# Designing a minibinder against an HNH nuclease domain-containing protein

The target, an HNH nuclease domain-containing protein from Gammaproteobacteria: MGRILRLDISGTPTSWLSREEAAVLYVKNLVQWEVGDKSLVIFGGTNRFTGKQSSLKISPVIATRGDSHRKKLVSGFNNRMLFRRDNYHCMYCGDKFSHAELTRDHVVPRAQGGLDIWENVVAACGKCNHFKADRTPEQAGMKLLAIPFRPNIFESMYLAQHTILADQMEYLEKQFSGKRIWKAA

The starting minibinder, 64 residues long: MSFEERLARILPGFSYLERGNRLYIELAIRTLRAWVEEYRRAGREREARIVEELIARAERLLRR

The site consists mostly of loops. A largely hydrophobic stretch of the target, L144 to F149, is bordered by charged residues including R85, D86, E138 and K143. The binder meets it with its first two helices. Below, residues numbered up to 64 are the binder's, and higher numbers are the target's.

All structures and effects on binding are computed, reflecting a prediction model's judgment of the interface and no measurement. Each trial starts from the best design so far, the baseline.

## Trial 1: L27H

Q: The binder's L27, in helix 2, rests against target V107. What does L27H do?

A: Predicted affinity is lower, and the variant cannot be placed reliably. Histidine's polar ring may suit this valine less than an aliphatic chain does.

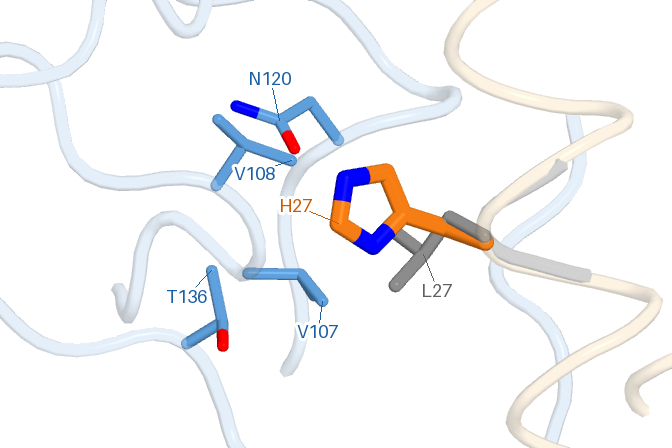
L27H near target V107 and V108, with the old side chain gray, the new one orange and target residues blue. Here and below, any dashes link polar atoms that lie close in one sampled model; a bond that most other predictions lack is treated as absent in the text.

## Trial 2: R6K

Q: R6, in helix 1, touches target L145 and hydrogen-bonds to its backbone. How does R6K compare?

A: Predicted binding is essentially unchanged, so R6 stays. Lysine loses those contacts and sits near the like-charged K143, while binder Y16 gains a hydrogen bond to E155, perhaps compensating.

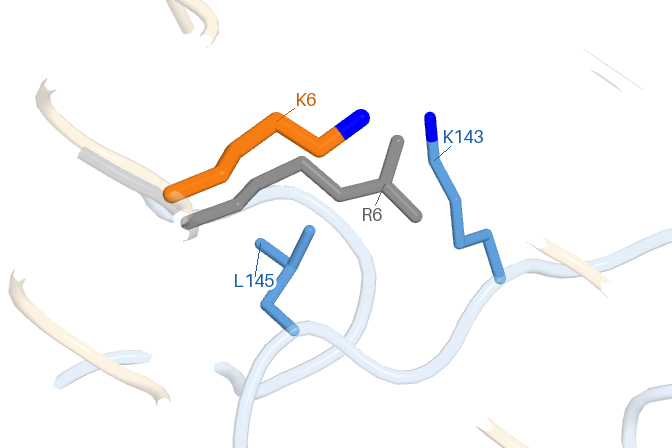
R6K beside target K143 and L145.

## Trial 3: A8I+T31L

Q: A8, in helix 1, grazes target I181, and T31, in helix 2, lies against L144. What follows from A8I+T31L?

A: A predicted loss. No dependable binding arrangement emerges. The larger side chains may crowd the interface, but neither can be blamed individually.

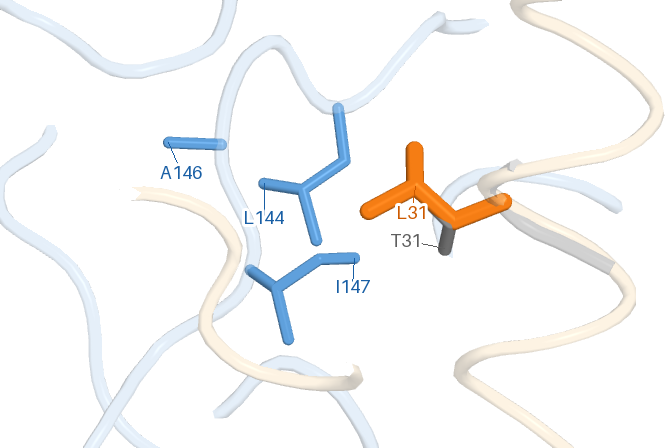
T31L near target L144, A146 and I147.

## Trial 4: R9T

Q: R9, in helix 1, forms a salt bridge with target D86, hydrogen-bonds to the R85 backbone and touches A146. What happens with R9T?

A: The mutation is expected to reduce affinity. The binder's placement becomes uncertain, probably because threonine has neither the reach nor the charge to pair with D86.

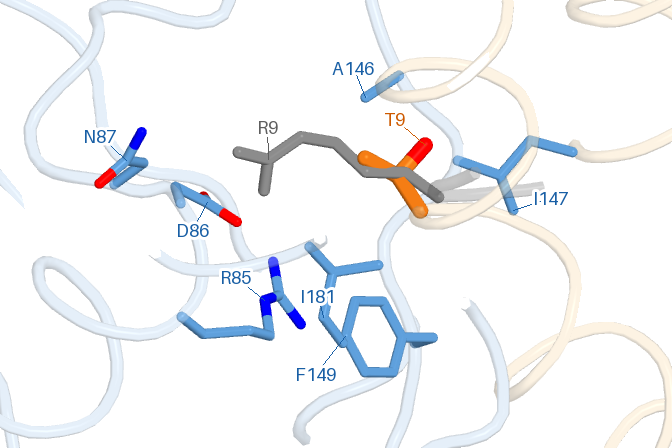
R9T near target R85, D86 and A146.

## Trial 5: P12S

Q: P12, in helix 1, sits against target F149, S177 and I181. What does P12S do?

A: Predicted affinity is much higher, making this the baseline. Serine keeps F149 and S177, while binder R9 picks up I181 and M1 reaches A146. Proline lacks the backbone NH that helices use for hydrogen bonding, so replacing it may let the helix settle better.

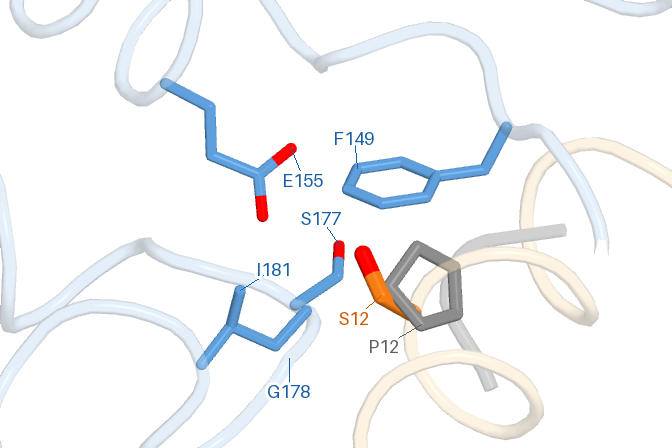
P12S among target F149, S177 and I181.

## Trial 6: S12I+G13N

Q: S12 contacts target F149 and S177, and its neighbor G13 just brushes F149. How does S12I+G13N fare?

A: Predicted binding is improved, and both mutations carry forward. I12 keeps the same partners, N13 meets I147 and hydrogen-bonds to the P148 backbone, and binder I10 also reaches I147. Asparagine's added contacts are a plausible cause, though this trial cannot separate the two mutations.

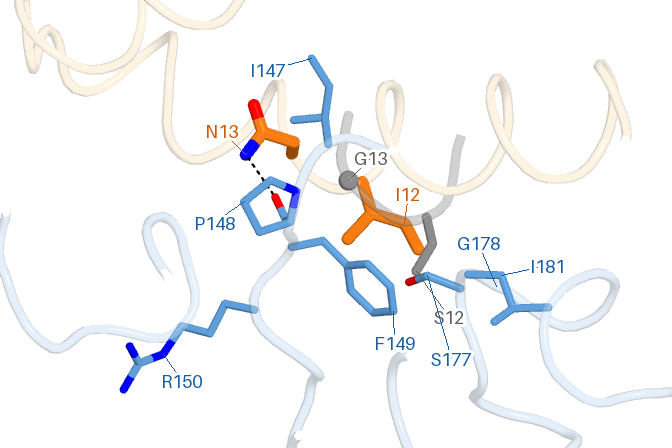
S12I+G13N beside target I147, P148, F149 and S177.

## Trial 7: F14M+A34G

Q: Neither F14 in helix 1 nor A34 in helix 2 contacts the target consistently. Does F14M+A34G matter?

A: It is expected to reduce affinity. Neither replacement engages the target steadily, so contacts offer no explanation. The binder's own fold may suffer, since glycine tends to destabilize helices.

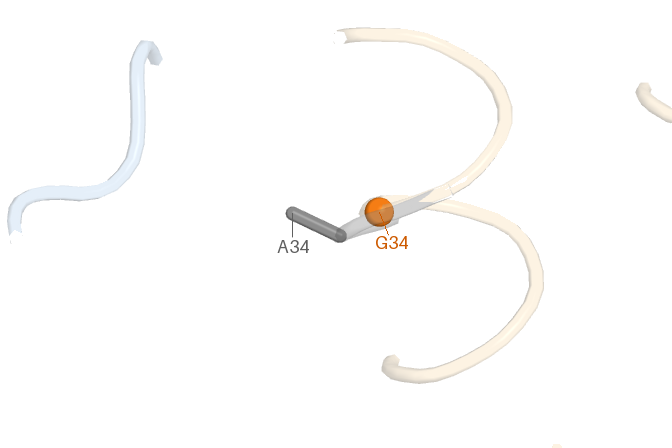
A34G, with no target residue close enough to draw.

## Trial 8: E5D+E38M

Q: E5, in helix 1, hydrogen-bonds to target N87 and touches I181, while E38, in helix 2, skims K143. What comes of E5D+E38M?

A: A large predicted loss, with no trustworthy model of the complex. Aspartate may fall short of N87, and methionine removes a negative charge near K143. Either could contribute.

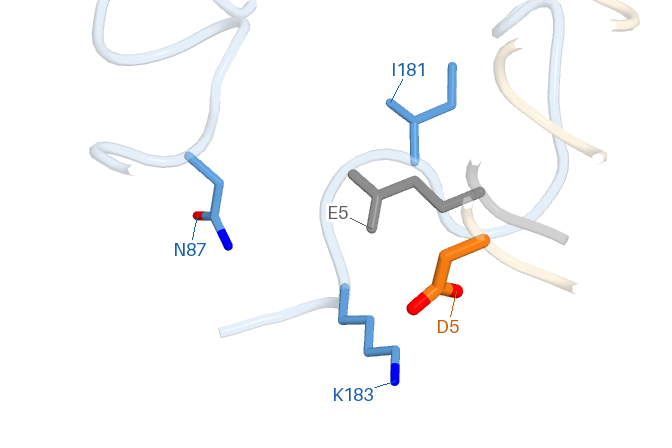
E5D near target N87, I181 and K183.

## Trial 9: R9D

Q: R9 now touches target F149 and I181, pairs with D86 and bonds to the backbone of R85, whose positive charge lies close by. What does R9D do?

A: Predicted affinity is far lower. The binder finds no clear position. Aspartate probably trades the salt bridge for repulsion from D86, outweighing any attraction to R85.

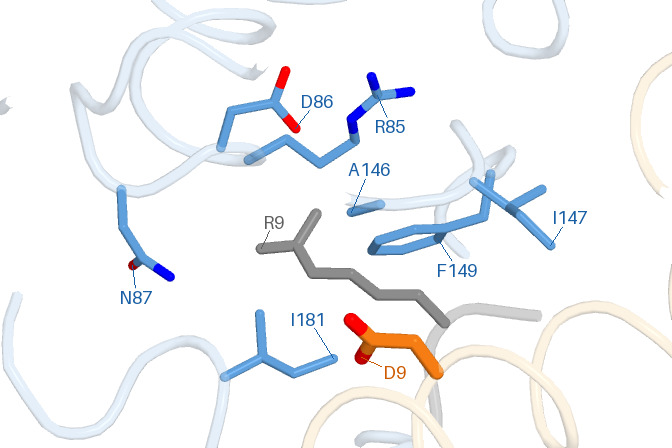
R9D near target R85, D86, F149 and I181.

## Trial 10: E5R+I12S

Q: E5 engages target N87 and I181, and I12 leans on F149 and S177. What is the effect of E5R+I12S?

A: Predicted binding is sharply reduced. R5 makes only glancing contacts, without the N87 hydrogen bond, and S12 keeps just F149. A positive charge near target R180 and K183 may be unfavorable, although its effect is not isolated.

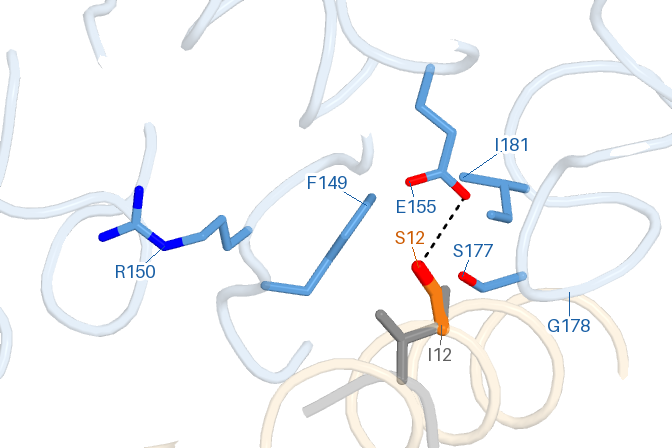
I12S near target F149, S177 and I181.

## Trial 11: E4R+R9I

Q: E4, in helix 1, lightly touches target R180, and R9 holds R85 and D86. How does E4R+R9I turn out?

A: The pair is expected to reduce affinity greatly, and the modelled placement is unreliable. Isoleucine cannot reproduce arginine's polar contacts, and R4 may repel R180.

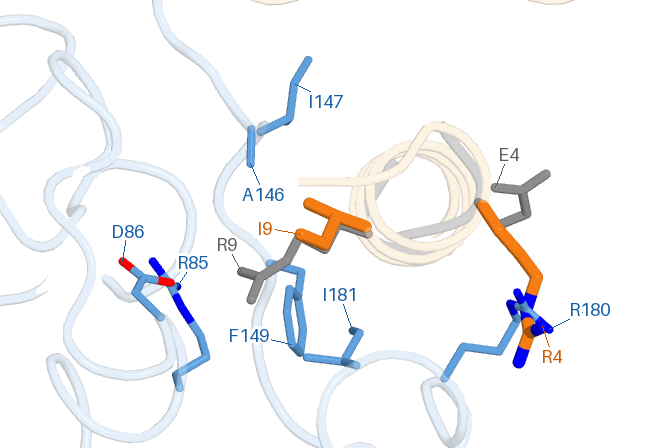
E4R+R9I near target R85, D86 and R180.

## Trial 12: R9S+Y24Q

Q: R9 bridges to target D86. Y24, in helix 2, contacts I117 and N120 and hydrogen-bonds to the L115 backbone. What about R9S+Y24Q?

A: The predicted loss is large. The binder shifts, leaving S9 scarcely touching A146 and Q24 against E119. Losing both sets of original contacts probably costs more than the new arrangement recovers.

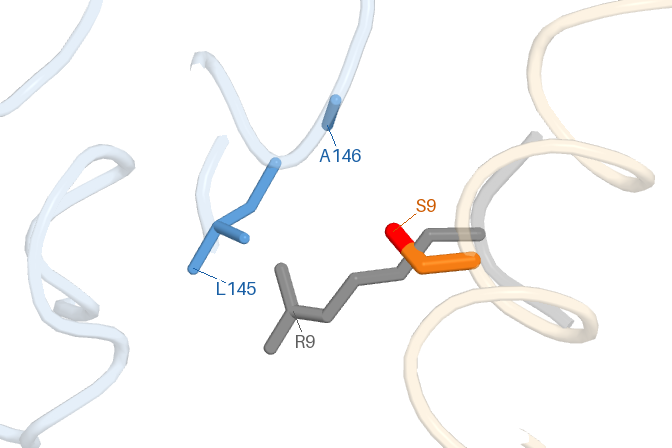
R9S near target L145 and A146.

## Trial 13: E5I+E38D

Q: E5 bonds to target N87, while E38 only grazes K143. Where does E5I+E38D lead?

A: Predicted affinity is lower. D38 gains a salt bridge with K143, but I5 loses N87 and I181, and binder R9 loses its hydrogen bond to R85. The losses along helix 1 may outweigh the new charge pair.

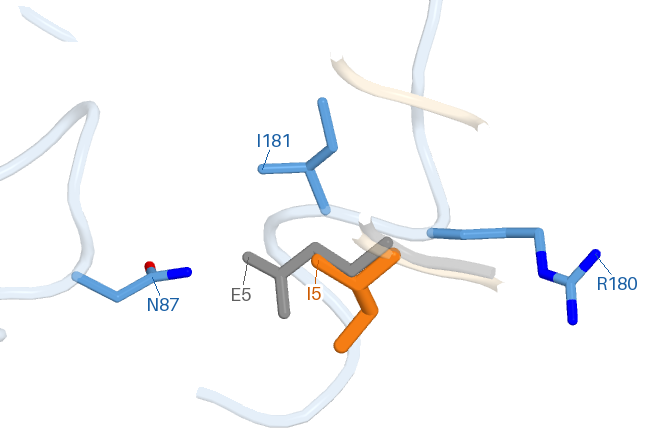
E5I near target N87, R180 and I181.

## Trial 14: I12S+L27R

Q: I12 lies against target F149 and S177, and L27 against V107 and V108. What does I12S+L27R bring?

A: A predicted gain, and a new baseline. The binder shifts, with S12 now against G178 and I181. R27 retains V108 and forms a salt bridge with E138. Arginine's aliphatic stem and charged tip seem suited to this mixed surface, though the gain belongs to the pair.

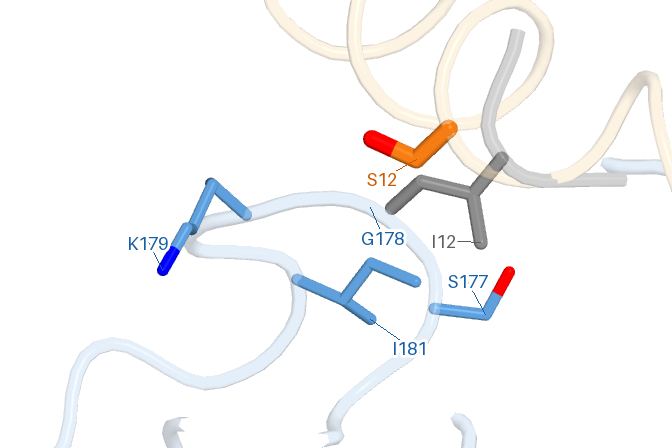
I12S beside target S177, G178 and I181.

## Trial 15: T31I

Q: T31 rests on target L144, in the hydrophobic stretch. What does T31I do?

A: Predicted binding is reduced. Isoleucine keeps L144 and adds I147, but binder R27 loses V108 and its salt bridge with E138. Extra bulk may nudge helix 2 out of position, which would also fit the trial containing T31L.

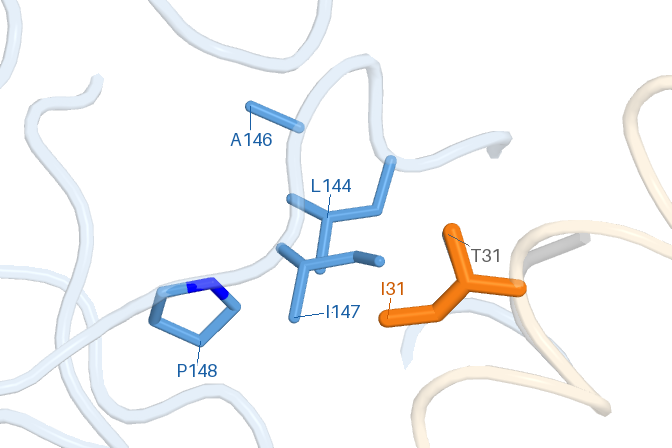
T31I beside target L144 and I147.

## Trial 16: S12I

Q: S12 now touches target G178 and I181. What happens with S12I alone?

A: Predicted affinity is lower, so serine stays. Isoleucine contacts F149, S177 and G178, but binder Y16 loses S177 and its hydrogen bond to E155. The smaller residue may leave room for Y16. This also hints that G13N drives the gain in trial 6, though the background differs.

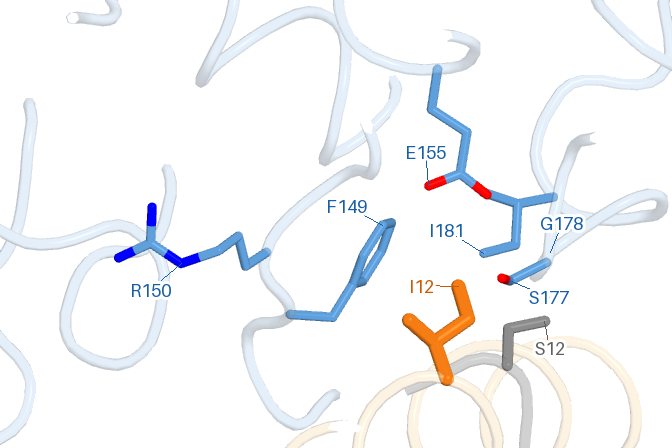
S12I among target F149, E155, S177 and G178.

## The resulting design

The best design comes from trial 14. It carries P12S+G13N+L27R, with a confidently modelled interface and much higher predicted affinity than the start.

Its sequence: MSFEERLARILSNFSYLERGNRLYIERAIRTLRAWVEEYRRAGREREARIVEELIARAERLLRR

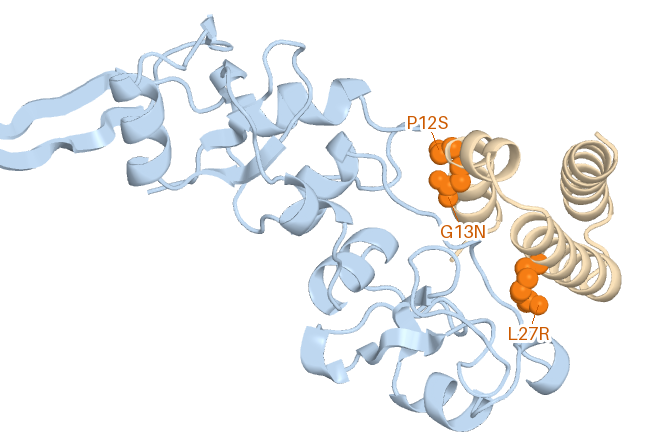
The whole complex, target pale blue and binder pale orange, with the P12S+G13N+L27R side chains as orange spheres.

## What this target wants from a binder

On helix 1, the predictions favor arginine at position 9, reaching target D86 and the R85 backbone. They prefer a small serine at 12 over proline or isoleucine. Asparagine at 13, beside F149, and glutamate at 5 are also favored, though only paired mutations support them. Binder Y16 adds a hydrogen bond to E155.

On helix 2, Y24, A28, T31, L32 and W35 cover the target's hydrophobic loop, with threonine preferred to bulkier side chains at 31. Complementary charges line the edge: binder R27 pairs with target E138, and binder E38 with target K143.

The predictions argue against replacing R9, putting histidine at 27, or assuming that positions away from the interface are free to change. A new contact is best weighed against the hydrogen bonds and salt bridges it disturbs elsewhere.